Student: How does a small protein grip a surface where acidic and basic side chains lie among greasy ones and exposed backbone? The target is an immunity MXAN-0049 domain-containing protein from Luteitalea pratensis, and the binder has 70 residues.

Target: MYVAIRSNPFHERGIFEDPILPDGISLLEGAMVDWQPSGPLIFRSNCDKDHPPRPYMGGALPVWSETLLRTFRGLGIDNIQAFPATIVTEDAAVSWTNYFAINVIGLVDAADLSASTYTKIDTAASGVPRLRFTKLVIDLAKAADLPLFRLAHSPLTLVLQARLVDALRAIPMPGGWGMAFDELGT

Starting binder: MRNIRIRLRNATVYENEDGLDILVSQGLFSFDKKSREELKKAKDGTIVPAIDQFNDEFLVEVKNGDLRLI

Modelled complex:
Amino acid sequence: MYVAIRSNPFHERGIFEDPILPDGISLLEGAMVDWQPSGPLIFRSNCDKDHPPRPYMGGALPVWSETLLRTFRGLGIDNIQAFPATIVTEDAAVSWTNYFAINVIGLVDAADLSASTYTKIDTAASGVPRLRFTKLVIDLAKAADLPLFRLAHSPLTLVLQARLVDALRAIPMPGGWGMAFDELGT
Amino acid sequence: MRNIRIRLRNATVYENEDGLDILVSQGLFSFDKKSREELKKAKDGTIVPAIDQFNDEFLVEVKNGDLRLI
């Protein structure tokens, strides 16, 4: 069984500005990049000293604390590139340097389109339609028991095995991980 | 995500027959045809509904040439 994973949408603190990446570099398309940034990637947020960032930050591009990254790797997730990241306050006076921008590798055609409800946004250069799902159903055969992946028809949708959610919940984290999980149909 | 600013200069905008989709740091936000026409007026204080890629509903305010989740 699978869930969609995201930053918890009920938090009032989040990243509002991602760094601009070089031409031809995307961390949202499920492909490895051959790229060595000259320094940490800087993400601007409305956090402050009294309301620091959560372990799971970011929206379109996941930004994970070092603890969350190590936890997912310890659970067997190995299809990611991690780039050092710093989250700053809006005025950049306070920073948190124990974060990583995450490139999740793999665009998987795992949506059961016949059982799903969706509208079309656009068509990618590959010819794959980009869809907004109002109801997303996963084709388990196409998901092929993969632990974590991006959905080919909606690459901003991160899909995670439900068994890993149970493992995460069993690990104590003061204040929580900062994630929400949406159960997906099958 | 209340009070989170959406900077349009960093946005990717997809305009189509059914409305408008805006890709930003916070995710992908979809606006219907009516909301797209209101946003094109770019009048400060305009409030329109949006939904994100997970079907969460937001109100979006036009402020100083940018958008704000409210």

Tutor: It has to match charges, cover nonpolar groups and satisfy hydrogen bonds all at once. Every structure and outcome here is computed, with nothing measured by experiment. Each step makes replacements in the binder and is compared with the baseline, the best design so far.

Student: Is Ile4Gly a good or bad idea for binding?

Tutor: Bad; predicted binding drops. Ile4, in the binder's first strand, rests against target Gly14 and Phe16, whereas glycine only grazes target Phe10 and Phe16. Binder Ser25 also loses its hydrogen bond to the target's Asp18 backbone. Removing the side chain probably costs nonpolar cover.

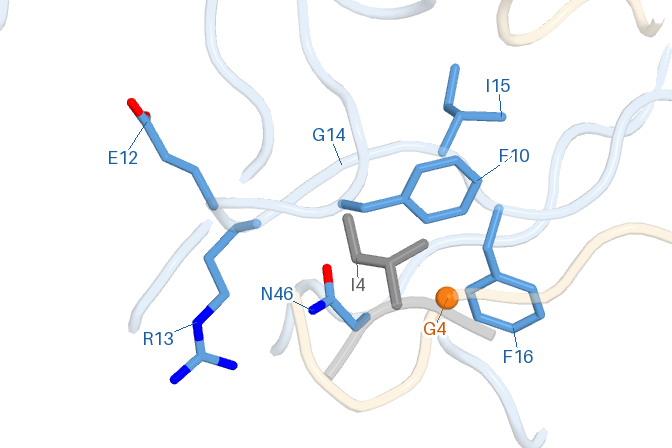
Ile4Gly near target Gly14 and Phe16, with the old side chain gray, the new one orange and target residues blue. Only one of the repeated predictions is pictured each time, with dashes for its possible hydrogen bonds; some don't hold up in repeat predictions, and the text doesn't count them.

Student: What is the expected outcome of Gly27Ala?

Tutor: Binding is likely impaired. Gly27, in the fourth strand, just brushes target Ala60, and with alanine no reliable binding pose emerges.

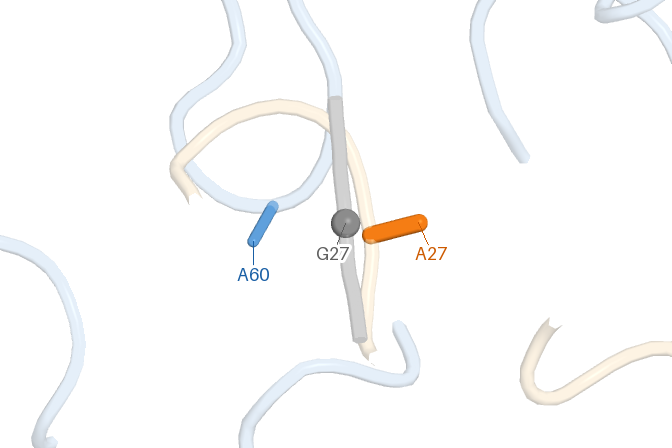
Gly27Ala beside target Ala60.

Student: Would Gly27Phe be preferred over the baseline?

Tutor: No, the baseline is predicted to bind better, and placement is again uncertain. Since both a methyl and a ring lose out, this spot may lack room or need glycine's backbone freedom.

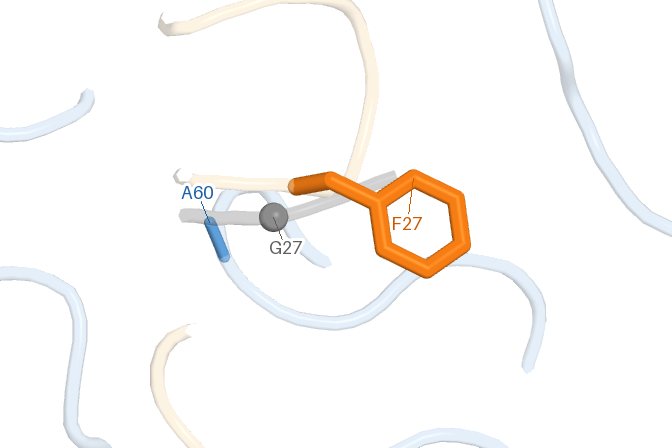
Gly27Phe beside target Ala60.

Student: Would binding be better or worse after Ser25Arg?

Tutor: Far worse, by prediction. From its loop, Ser25 touches target Phe16, hydrogen-bonds to Asp18, and pairs backbone to backbone with Gly59 and Ala60. Arginine yields no dependable pose, perhaps because it is too long for such close quarters.

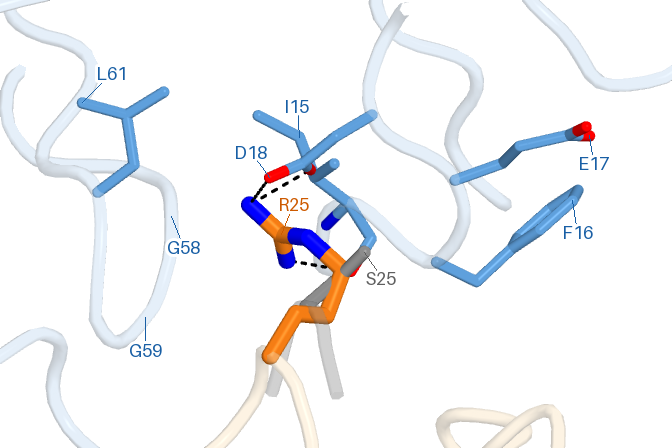
Ser25Arg among target Phe16, Asp18 and Gly59.

Student: What would you expect Ser25Thr to do?

Tutor: Probably weaken binding greatly. Threonine keeps the hydroxyl, yet the complex cannot be placed with confidence. Its extra methyl may fit poorly as this baseline sits against target Phe16 and Asp18.

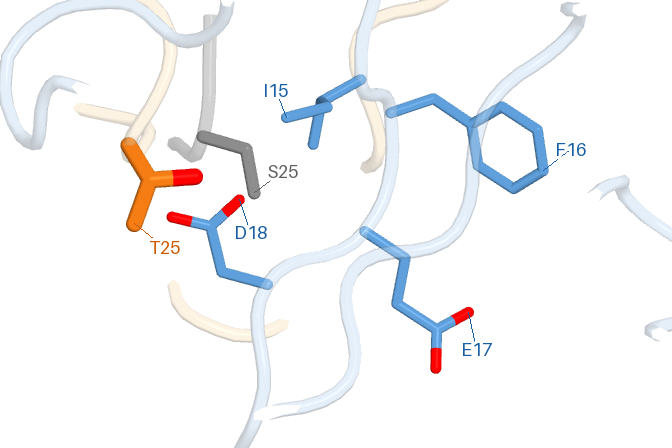
Ser25Thr near target Phe16 and Asp18.

Student: Good idea or bad, Val24Leu?

Tutor: Bad; modelled affinity falls. Either residue, in the third strand, only skims target Ala60, but binder Ile51 loses its contact with target Arg132. The larger side chain may act indirectly, by nudging the binder's own structure.

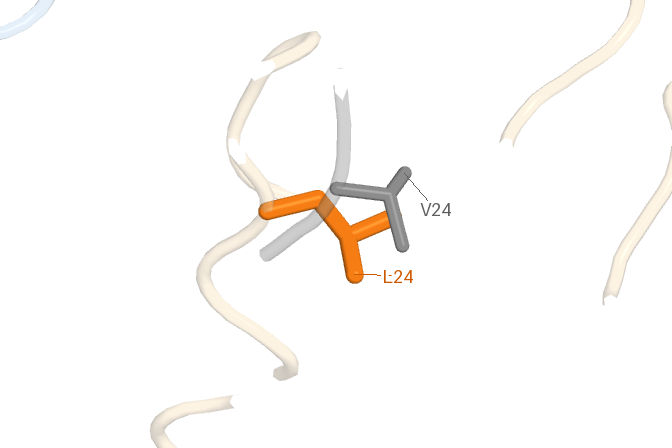
Val24Leu, with no target residue close enough to be drawn.

Student: How should Arg2Gln + Asp21Val + Phe54Met compare with the baseline?

Tutor: Binding is likely much impaired. In the baseline, loop residue Arg2 lightly touches target Glu12 and Asn46, strand residue Asp21 leans on target Ile121, and Phe54, in another loop, lies against target Arg6. The variant has no trustworthy pose, and the blame cannot be assigned to any one replacement.

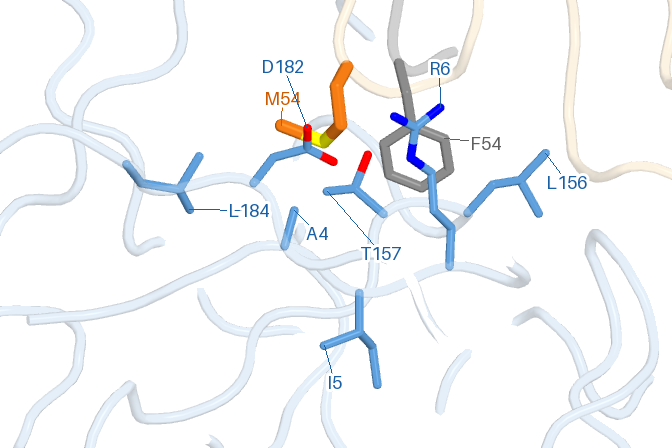
Phe54Met near target Arg6, Leu156 and Thr157.

Student: Would Leu20Ile be favored for engaging the target?

Tutor: Yes, it is predicted to bind better, and it becomes the baseline. Neither residue keeps a lasting hold on the target, so contacts don't explain the gain. Beta-branched side chains suit strands, and isoleucine may steady the binder's third.

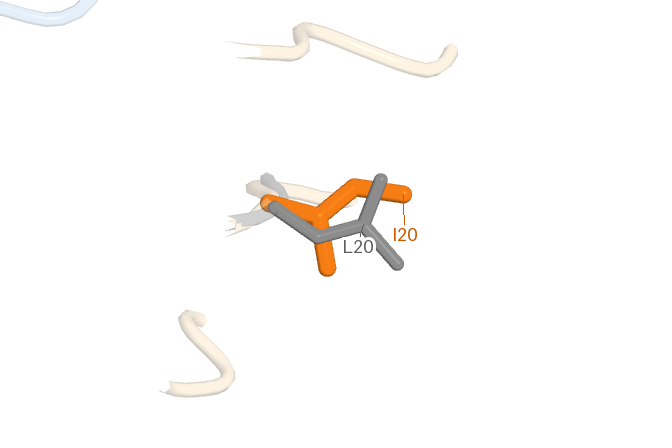
Leu20Ile, with no target residue near enough to show.

Student: Better or worse after Asn16Gln + Ser30Pro + Gln53Ala?

Tutor: Much worse, the prediction says. Asn16, in the second strand, grazes target Lys120 and Ile121; Ser30, in the fourth, hydrogen-bonds to target Arg132; and loop residue Gln53 brushes target Phe133 and Leu156. No convincing pose remains. Proline removes a hydroxyl and tends to disrupt strands, but its effect isn't isolated.

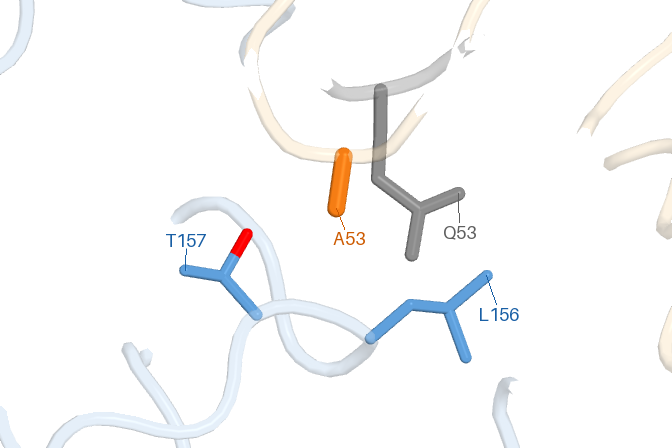
Gln53Ala near target Leu156 and Thr157.

Student: What might Gln26Arg do to binding strength?

Tutor: Probably weaken it sharply. Gln26, in the loop with Ser25, lightly touches target Ile15, Phe16, Gly59 and Ala60. Arginine keeps only the Gly59 and Ala60 contacts and finds no salt bridge. Binder Ser25 now merely rests on target Asp18, losing its hydrogen bonds there and its contact with Phe16. In this pose, arginine seems to disturb its neighbor without compensation.

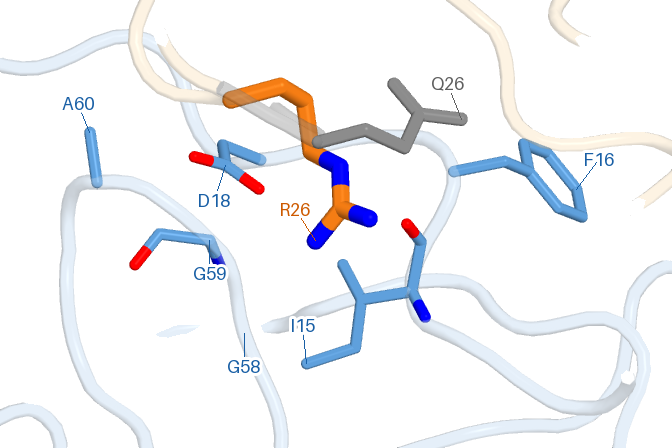
Gln26Arg near target Ile15, Phe16, Asp18 and Ala60.

Student: And is Asn10Ile a good idea or a bad one?

Tutor: Bad; computed binding drops steeply. Binder Asn10 sits in a loop against target Ile20, which might seem to invite a greasy partner, yet isoleucine gives no reliable pose. The loop may depend on asparagine's polar amide or its ease in turns.

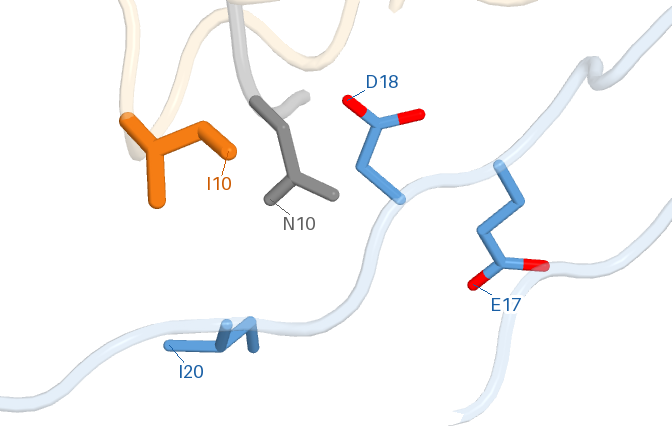
Asn10Ile near target Glu17, Asp18 and Ile20.

Student: What outcome do you expect from Arg5Lys + Arg9Lys + Val24Ser?

Tutor: Binding is likely much improved, and this is the new baseline. The pose shifts. Arg5, in the first strand, touches target Phe16 and forms a salt bridge with Glu90, but lies near the like-charged target Arg44. Lys5 instead pairs with the target's Phe16 backbone and bridges to Glu17. In the following loop, Arg9 only grazes target Glu17, while Lys9 lies against Ile20 and bridges to Asp23. Ser24 brushes target Leu28 and Leu156 as well as Ala60.

Elsewhere, binder Met1 settles on target Gly14, Ile15 and Phe16, and binder Arg7 escapes target Arg44, though Ser25 gives up target Phe16 and the Asp18 backbone. Better charge matching plausibly helps, but the credit belongs to the whole set.

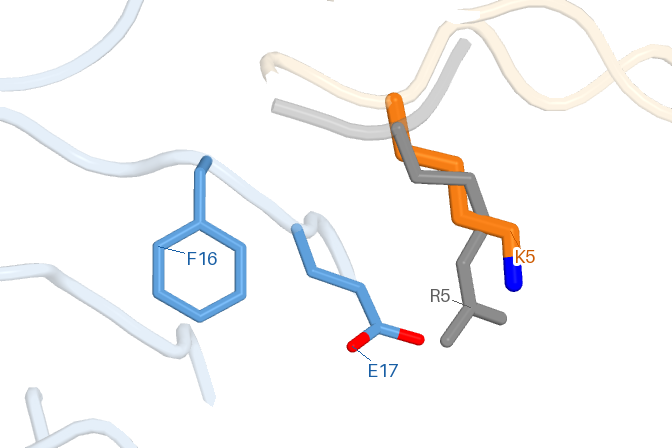
Arg5Lys by target Phe16 and Glu17, with the old binder laid onto the new pose.

Student: Would Ser25Thr be preferred over this baseline?

Tutor: No; neither is predicted to bind better, so serine stays. Both hydrogen-bond to target Asp18, touch Leu61, and pair with the backbone of Ala60 and Leu61. Threonine also rests against Asp18. The shifted pose apparently accommodates a methyl that was costly before.

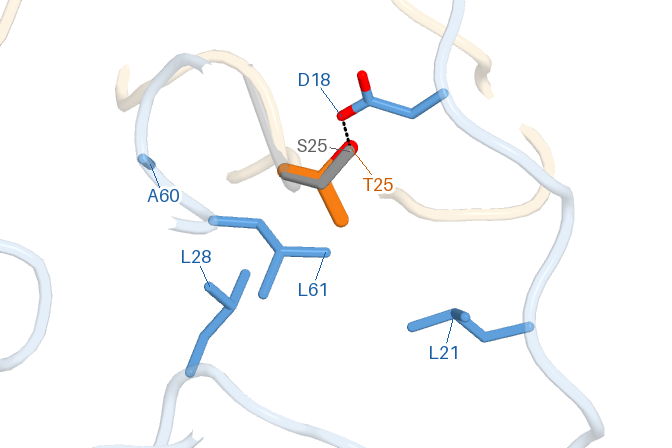
Ser25Thr among target Asp18, Ala60 and Leu61.

Student: Would binding be better or worse with Lys5Ala + Asp52Glu + Asn55Asp?

Tutor: Far worse, as modelled. Ala5 touches target Phe16 but loses the backbone pairing and the Glu17 salt bridge, and binder Met1 leaves target Gly14 through Phe16. In the sixth strand, Asp55 keeps asparagine's contact with target Thr134 but not its hydrogen bond to the Phe133 backbone. In the fifth, Asp52 just skims target Arg132, whereas Glu52 bridges to Arg6.

Binder Leu28 and Ser30 gain contact with target Arg132, and binder Gln53 bonds to the Phe133 backbone. The losses seem to outweigh these gains, though no single replacement can be blamed.

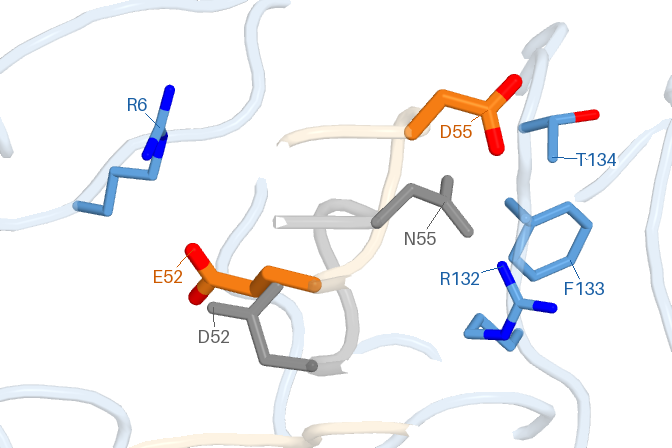
Asn55Asp + Asp52Glu near target Arg6, Arg132, Phe133 and Thr134.

Student: What would you expect from Gln26Arg on the present baseline?

Tutor: Probably stronger binding, and it is kept. Gln26 now hydrogen-bonds to target Asp18; arginine turns that into a salt bridge and also bonds to the target's Ile15 backbone. Binder Gln53 and Asn55 gain hydrogen bonds to the backbone of target Leu156 and Thr134 respectively, while binder Asn16 loses its bond to Ile121. The shifted pose appears to give arginine the acidic partner it missed earlier.

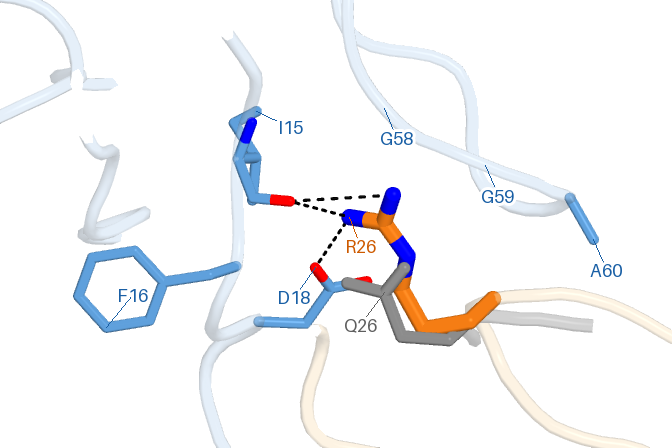
Gln26Arg by target Ile15, Phe16 and Asp18.

Student: Which design comes out best overall?

Tutor: That one, carrying Arg5Lys + Arg9Lys + Leu20Ile + Val24Ser + Gln26Arg. Its interface is confidently modelled, and it is predicted to bind far better than the start.

Final binder: MRNIKIRLKNATVYENEDGIDILSSRGLFSFDKKSREELKKAKDGTIVPAIDQFNDEFLVEVKNGDLRLI

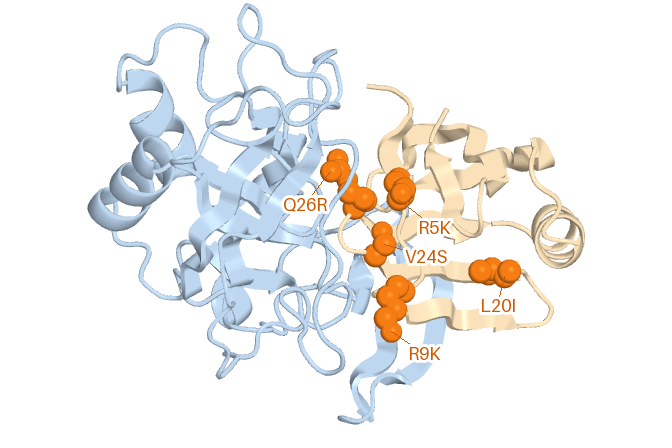
The whole final complex, target pale blue and binder pale orange, with side chains that differ from the start as orange spheres.

Student: So what does this target want from a binder?

Tutor: The predictions favor positive side chains along its acidic loop: binder Lys5 and Arg7 at target Glu17, Lys9 at Asp23, and Arg26 at Asp18, provided the pose lets them pair. They favor nonpolar cover around target Phe16, from binder Met1 and, at least in the starting pose, Ile4. Binder position 25 suits a small hydroxyl residue that bonds to target Asp18 while its backbone pairs with Ala60 and Leu61. Glycine is favored at binder position 27, asparagine at 10 and isoleucine at 20.

Across the rest of the modelled site, binder Tyr14, Asp21 and Leu28 cover target Ile121, Leu23 meets Leu156, Asn55 hydrogen-bonds to Arg132 and Thr134, and Phe54 and Asp56 engage Arg6, although none of these is tested alone.

The predictions disfavor added bulk at binder positions 24 and 27, a long side chain at 25 and a greasy one at 10, all judged before the pose shifts. Positive charge near target Arg44 also seems best avoided. A replacement's predicted value can change, even reverse, once the binder sits differently.